Designing a minibinder against the ATP synthase epsilon chain

A leucine on a strand of the target, ringed by binder side chains, is the most distinctive residue of this site. It belongs to a hydrophobic patch bordered by serines and acidic residues. The target is the ATP synthase epsilon chain from Gammaproteobacteria, and the binder is a helical miniprotein of 85 residues. All structures and binding changes here are predictions rather than measurements.

Target sequence: MANTISVEIVDADSSVYSGNGVLVSATASMGEIGIMHGHTPLLSSLKPGHVTVKHEDGSEDTMFITGGFIEVQPTHVSILADTAERAEELDEKMAQEAMKEAQEALRSATGPDFQKAQNALAEASARLEFIKRIHH

Starting binder: SEEIKELPPLFRNPEVRRLFRELKEYAPDLHAEAVREIEEENRKMPPPGKPEDGQKYLAEYNRKMYKLVKKYRKLLEERLERAKQ

Modelled complex:
């Protein structure tokens, strides 16, 4: 029980999640990372993806994060989320529509609009992947 | 003995959280620049190989990160002041 790491997920206004885990997983800019108690300090940006907190009993809490930062300390992890969504808040039909809209925008987009459409596609794609992962 | 004052981890500080939200909303170019600079500083500061150096590393890490926060708060305020004109 002494080898857990505390986790807090916040947005600019509030704490969205607090918990303790034996493993915290996140999609960092350089790839998927896993954090356990005693991890050296780290600050990284986050890509659209999920954050998973695995508990000692094997249960997991998961949230979808659209972007933000992860700050790691030896006994504590802080995640600043641009937005954070729980599994029950995700809607597969809406995510599919967002993906379709992003794909259509890419066909006609130039300059900054192209980058915006690519970001929207990455976000929608990551949401759909997460929804598929949490379905049994 | 004297009260010891420490800088909190970045994202436990509400002022830091508000800065990054405002950067993303009002100055997305500055937000992107801040992200890039943070990642560059992380590459320059590999964690220590010795446990006894961990406390010094954390202090230096926090100092550098809060220096970046102060820089981007100032840049954002200058951007917003200019926009009022």
């Amino acid at each position: 029980m002494a080898n857990t790491i505390s986790v807090e997920i916040v947005d600019a206004d509030s704490s969205v999640y607090s918990g303790n885990g034996v493993l915290v997983s996140a999609t960092a800019s350089m790839g998927e990372i896993g954090i356990m108690h005693g991890h050296t300090p780290l600050l990284s940006s986050l890509k659209p993806g999920h954050v998973t907190v695995k508990h000692e009993d094997g249960s997991e809490d998961t949230m979808f994060i659209t972007g933000g930062f992860i700050e790691v300390q030896p006994t504590h992890v802080s995640i600043l989320a641009d937005t954070a969504e729980r599994a029950e808040e995700l809607d597969e039909k809406m995510a599919q529509e967002a993906m379709k809209e992003a794909q259509e925008a890419l066909r006609s987009a130039t300059g900054p609009d192209f980058q915006k459409a690519q970001n929207a596609l990455a976000e929608a794609s990551a949401r759909l992947e997460f929804i598929k992962r949490i379905h049994h | 003995s004297e009260e010891i004052k420490e800088l909190p981890p970045l994202f436990r500080n509400p002022e830091v959280r508000r800065l990054f939200r405002e950067l993303k909303e009002y100055a997305p170019d500055l937000h992107a620049e801040a992200v890039r600079e943070i990642e560059e500083e992380n590459r320059k500061m590999p964690p220590p190989g010795k446990p006894e150096d961990g406390q010094k590393y954390l202090a230096e890490y926090n100092r550098k990160m809060y220096k970046l926060v102060k820089k981007y708060r100032k840049l954002l305020e200058e951007r917003l002041e200019r926009a009022k004109q």

Substitutions are always in the binder. Each mutant is built on and compared with the reference, meaning the best design so far.

The first mutant changes Tyr57, a helix 3 residue resting on target Pro41, to Ile. Computed binding holds steady, so the starting design remains the reference. Ile touches the same proline, suggesting that this contact needs no aromatic ring.

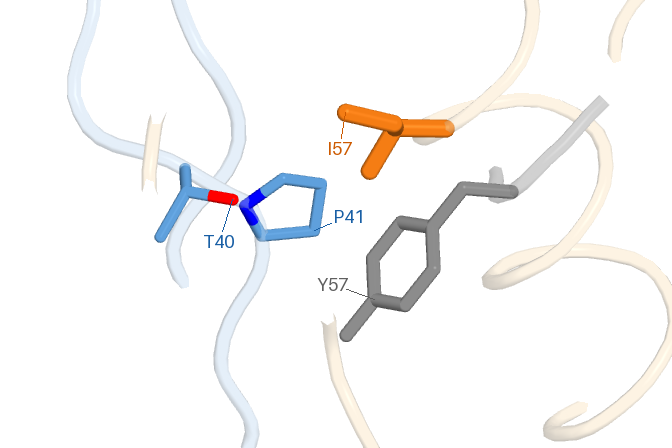
Tyr57 to Ile near target Thr40 and Pro41, with the old side chain gray, the new one orange and target residues blue. Only one of the repeated predictions is pictured each time, with dashes for its possible hydrogen bonds; a bond that most other predictions lack is treated as absent in the text.

Glu39 to Asp shortens a helix 2 side chain that hydrogen bonds to target Ser29 and Ser45. Computed binding goes up, and this becomes the reference. Asp keeps both partners and also reaches the backbone of target Ser45, so the shorter acid may fit more snugly. Elsewhere, binder Glu6 gains contacts with target Pro74 and Thr75, which could contribute.

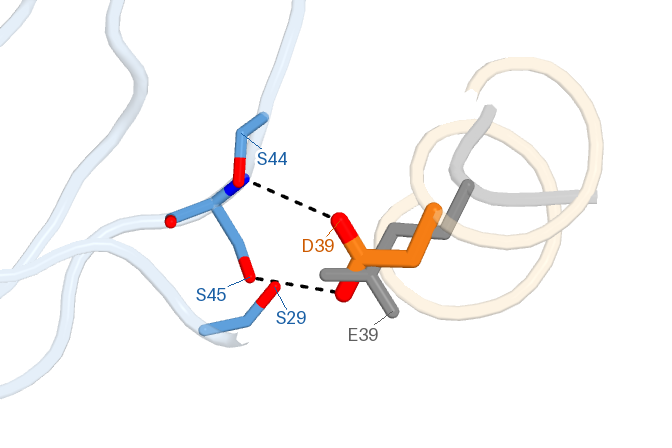
Glu39 to Asp with target Ser29, Ser44 and Ser45.

Tyr61 to Phe alters a helix 3 residue that lies against target Leu42 and Leu43 and hydrogen bonds to target Glu71. There is little change in computed binding, and Tyr stays. Phe retains only the contact with target Leu43, apparently the part that matters.

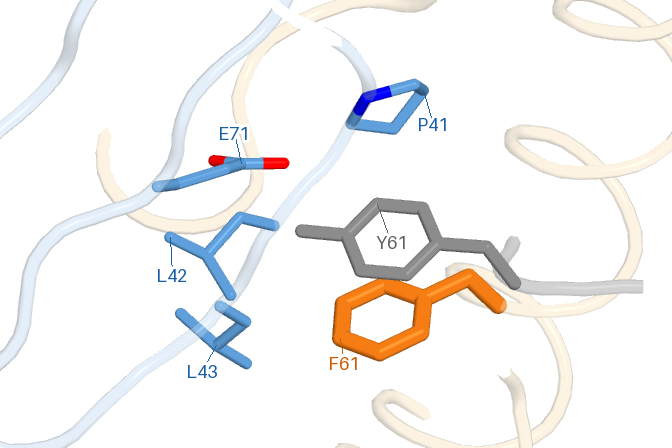
Tyr61 to Phe with target Leu42, Leu43 and Glu71.

In helix 1, Lys24 to Glu replaces the salt bridge partner of target Asp82. Computed binding goes down sharply, so Lys is kept. The binder can no longer be placed reliably, plausibly because an attraction has become a repulsion between acids.

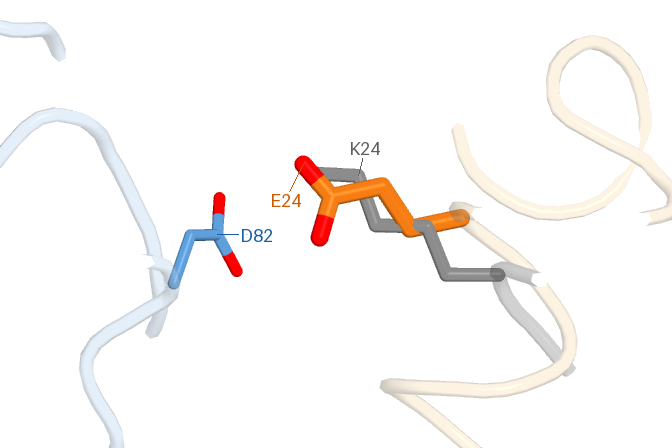
Lys24 to Glu with target Asp82.

Leu58 to Ser trims a helix 3 side chain that touches target Pro41. Computed binding is about level, and the reference stands. Ser hydrogen bonds to target Gln73 instead, perhaps offsetting the lost packing.

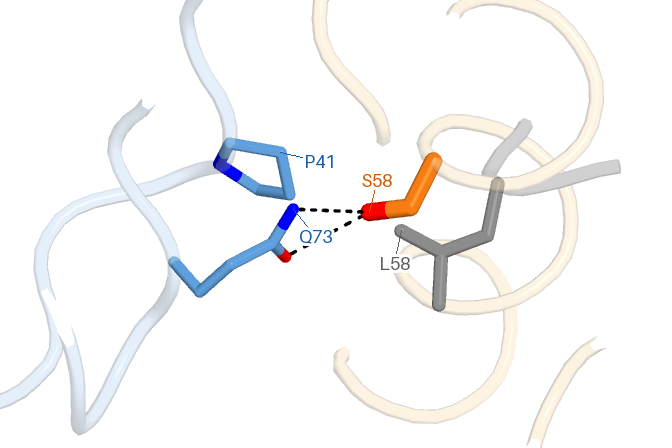
Leu58 to Ser with target Pro41 and Gln73, the old binder overlaid on the new pose.

Lys24 to Asn puts a neutral amide in place of the charge paired with target Asp82. This time computed binding goes down, and the mutant is dropped. Asn finds no lasting partner. Removing the charge costs less than reversing it, which fits an electrostatic role for the lysine.

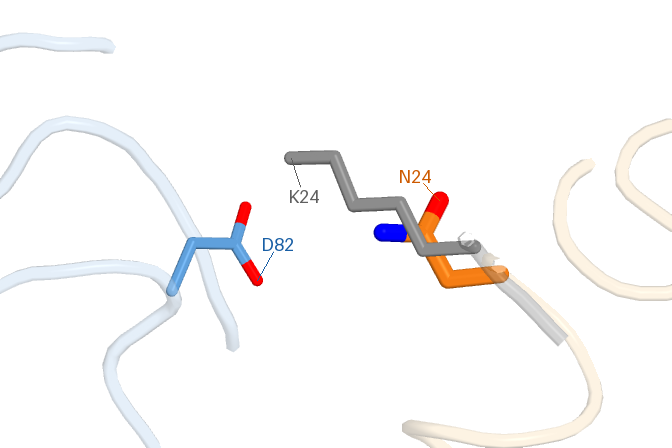
Lys24 to Asn with target Asp82.

Leu10 to Ile changes a loop residue whose backbone hydrogen bonds to target Glu71. Computed binding rises, making this the new reference. Ile keeps that bond and packs against the glutamate, while binder Phe11 regains a backbone bond to it that was lost in the Asp39 mutant. Branching close to the backbone may favor an extended shape alongside the target strand.

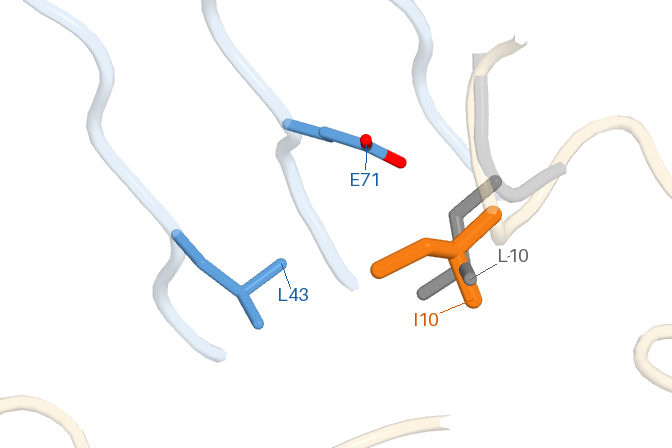
Leu10 to Ile with target Leu43 and Glu71.

The next mutant combines Leu7 to Gln, Arg17 to Asn, Lys24 to His and Asp39 to Thr. In the reference, the Leu7 backbone bonds to target Gln73, Arg17 lies over target Val10, Ala12 and Leu80, Lys24 pairs with target Asp82, and Asp39 bonds to target Ser45. Computed binding falls steeply, and none is kept. No dependable complex emerges. Losing Lys24 probably contributes, but the effects cannot be separated.

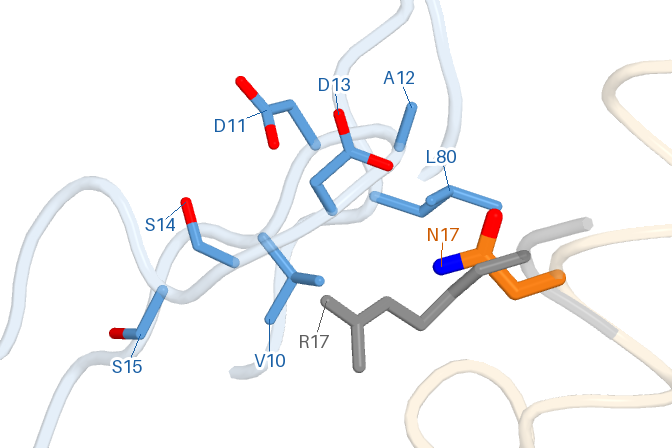
Arg17 to Asn with target Val10, Asp11, Ala12 and Leu80.

Arg17 to Val replaces a helix 1 residue that, besides that packing, hydrogen bonds to the backbone of target Asp11 and Ser14. Computed binding hardly moves, so Arg remains. Val loses those bonds but still touches target Ala12 and Leu80, suggesting that compact nonpolar contact is enough.

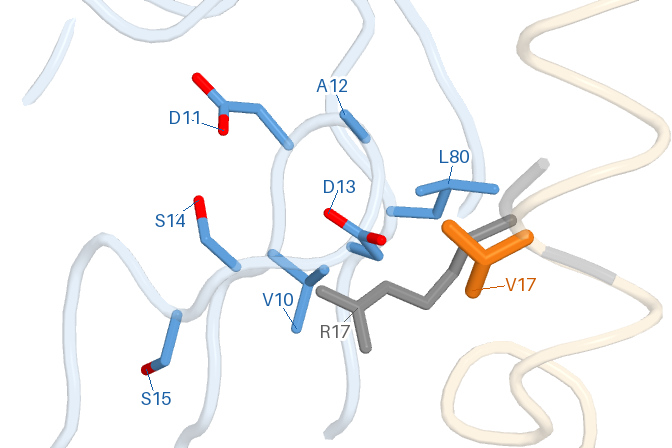
Arg17 to Val with target Asp11, Ala12, Ser14 and Leu80.

Ile10 to Leu, Arg12 to Glu, Phe20 to Tyr and Lys67 to Glu come together. Beforehand, Ile10 contacts target Glu71, Arg12 forms a salt bridge with target Glu8, Phe20 meets target Phe69, and Lys67 has no regular partner. Computed binding goes down, and the set is discarded. Leu10 keeps its contacts and Tyr20 adds a hydrogen bond to target Asp82, but Glu12 only grazes target Glu8. The charge reversal and the undoing of Ile10 are both plausible causes.

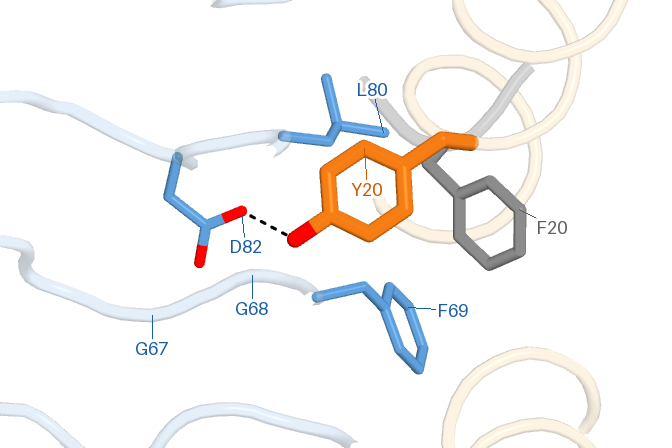
Phe20 to Tyr with target Phe69, Leu80 and Asp82.

Leu58, now against target Pro41 and Gln73, is changed to Gln. The result is a large drop in computed binding, and Leu stays. Gln hydrogen bonds to target Gln73 but leaves the proline, and the binder shifts, with its Ile4 losing target Pro41 and Pro74. Since Ser is tolerated, polarity alone is an unlikely cause; accommodating the longer amide may displace the binder.

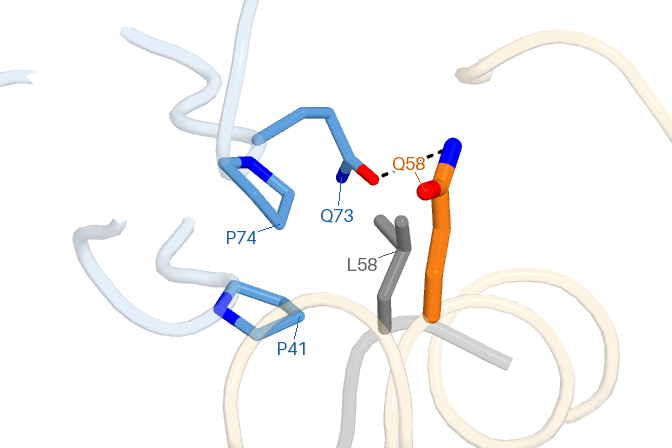
Leu58 to Gln with target Pro41, Gln73 and Pro74, the old binder overlaid on the new pose.

Arg17 to Trp puts a large ring where Arg spans target Val10, Ala12 and Leu80. Computed binding declines, leaving the reference unchanged. Trp touches target Ala12, Asp13 and Leu80 without the hydrogen bonds of Arg. Val lacks those too, so rigid bulk is the likelier problem.

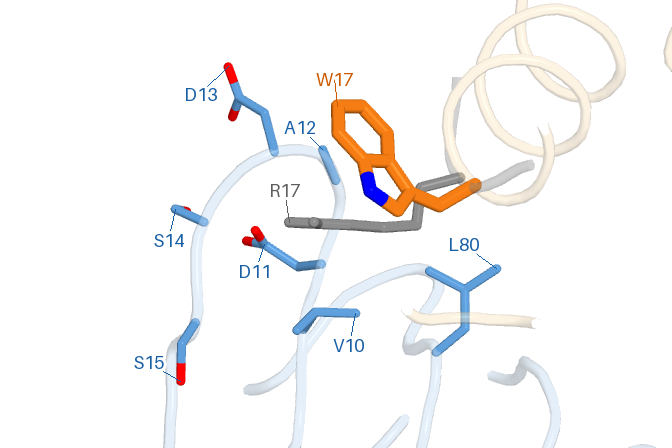
Arg17 to Trp with target Val10, Ala12, Asp13 and Leu80.

Arg17 to Asp reverses the charge of the same residue, which bonds to the backbone of the target's Asp11 loop. Computed binding goes far down, and Arg is again retained. No reliable arrangement is predicted, possibly because target Asp11 and Asp13 repel the new acid.

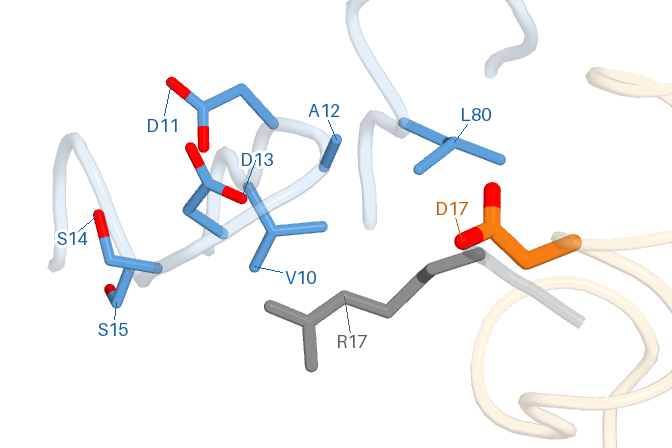
Arg17 to Asp with target Asp11, Ala12, Asp13 and Leu80.

Another mutant carries Glu41 to Leu and Asn42 to Arg in helix 2, with Gly54 to Ile and Tyr61 to Met in helix 3. Of the old residues, Glu41 has no stable contact, Asn42 touches target Leu43 and bonds to its backbone, Gly54 just brushes target Pro41, and Tyr61 contacts target Leu43 and Glu71. Computed binding goes up, and all four enter the reference.

Binder Arg42 hydrogen bonds to target Ser29 and lies along target Met30, Leu42, Leu43 and Ser44. Ile54 covers target Pro41 and Pro74, Met61 stays on target Leu43, and binder Leu41 remains without a partner. Broader packing probably explains the gain, though no single substitution can be credited.

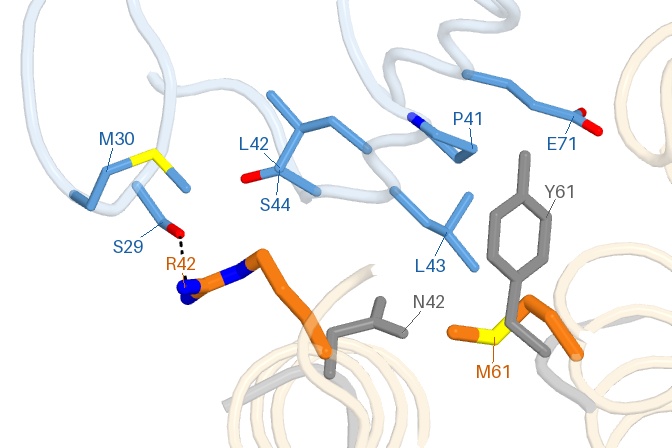
Asn42 to Arg and Tyr61 to Met with target Ser29, Met30, Leu43 and Glu71.

Asn62 to His changes a helix 3 residue with no persistent target contact. Computed binding is much the same, and His is not adopted. It hydrogen bonds to target Glu71 while binder Phe11 loses its backbone bond there, perhaps an even trade.

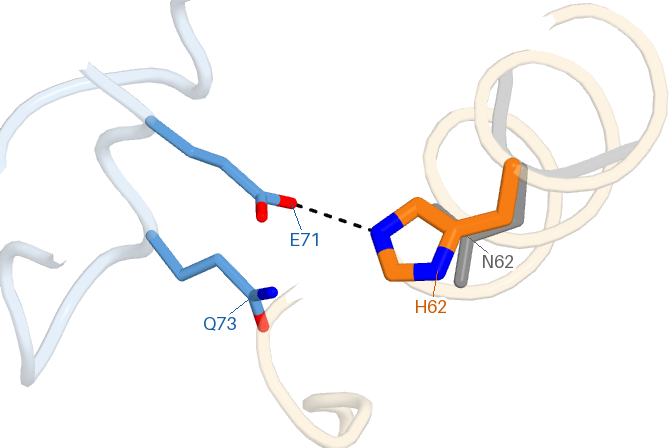
Asn62 to His with target Glu71 and Gln73.

Leu7 to Glu, Arg12 to Leu, Arg21 to Tyr and Asp39 to Ser are made at once. Leu7 bonds through its backbone to target Gln73, Arg12 touches target Glu8 and Ser78, Arg21 forms a salt bridge with target Asp13, and Asp39 bonds to target Ser29 and Ser45. Computed binding drops heavily, so the reference stands. Leu12 and Tyr21 still pack against the target, but the salt bridge is gone, and Glu7 and Ser39 make no lasting contact. The combined polar losses are the likely cause.

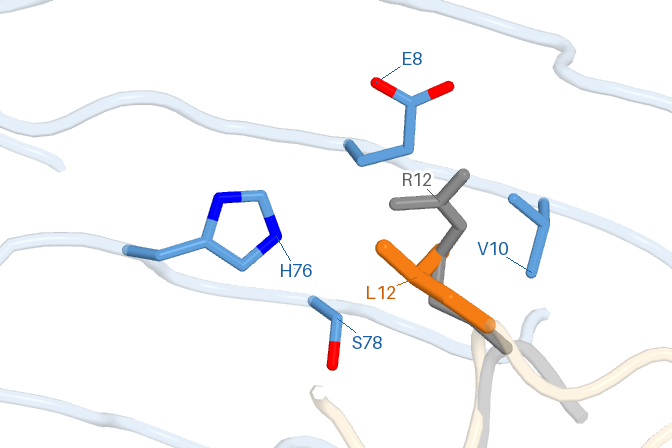
Arg12 to Leu with target Glu8, Val10 and Ser78.

Tyr66 to Phe removes a hydroxyl from a helix 3 residue with no regular target partner. Computed binding stays flat, and Tyr is kept. Phe does not engage the target either, which presumably explains the result.

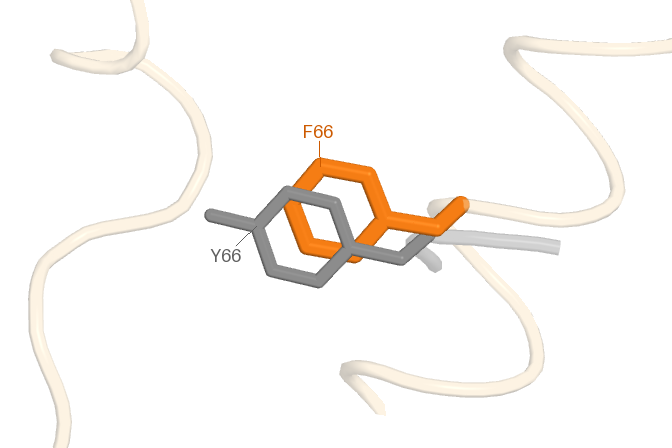
Tyr66 to Phe, with no target residue near enough to draw.

Leu7 to Glu, Phe11 to Leu, Phe20 to Met and Asp39 to His make up the next mutant. Phe11 sits on target Leu43, Phe69 and Leu80, and Phe20 on target Phe69, while Leu7 bonds to target Gln73 and Asp39 to target Ser29 and Ser45. Computed binding goes down by a wide margin, and nothing is carried forward. There is no trustworthy structure to inspect, but thinner coverage of the hydrophobic patch and loss of the aspartate could both contribute.

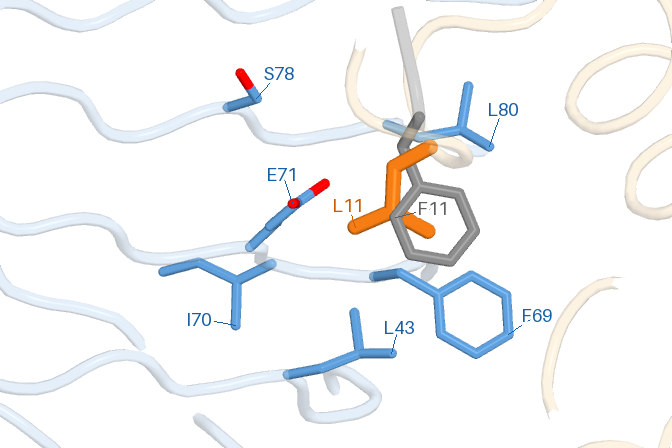
Phe11 to Leu with target Leu43, Phe69, Glu71 and Leu80.

The best design overall carries Leu10 to Ile, Glu39 to Asp, Glu41 to Leu, Asn42 to Arg, Gly54 to Ile and Tyr61 to Met. Its computed binding is far above that of the start, and its interface is confidently predicted.

Final binder: SEEIKELPPIFRNPEVRRLFRELKEYAPDLHAEAVREIDELRRKMPPPGKPEDIQKYLAEMNRKMYKLVKKYRKLLEERLERAKQ

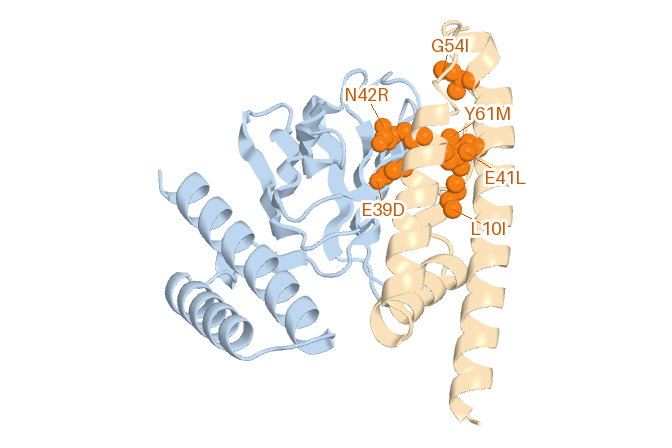
The whole final complex, with the target pale blue, the binder pale orange and side chains that differ from the start as orange spheres.

The predictions favor a binder that covers target Leu43, Phe69 and Leu80 with nonpolar side chains, here Phe11, Phe20, Val35, Ile38, Met61 and Met65. Around that core, they favor a branched Ile10 in the loop that bonds to target Glu71, a short acid at 39 facing target Ser29 and Ser45, and a positive charge at 24 facing target Asp82. Binder Arg42 and Ile54 extend the packing, although they are supported only as part of a group.

Binder position 17 accepts Arg or a compact Val, and positions 57, 61, 62 and 66 tolerate the single substitutions tried. For predicted binding, the things to avoid are acids at 17 or 24, a neutral amide at 24, bulky Trp at 17 and Gln at 58.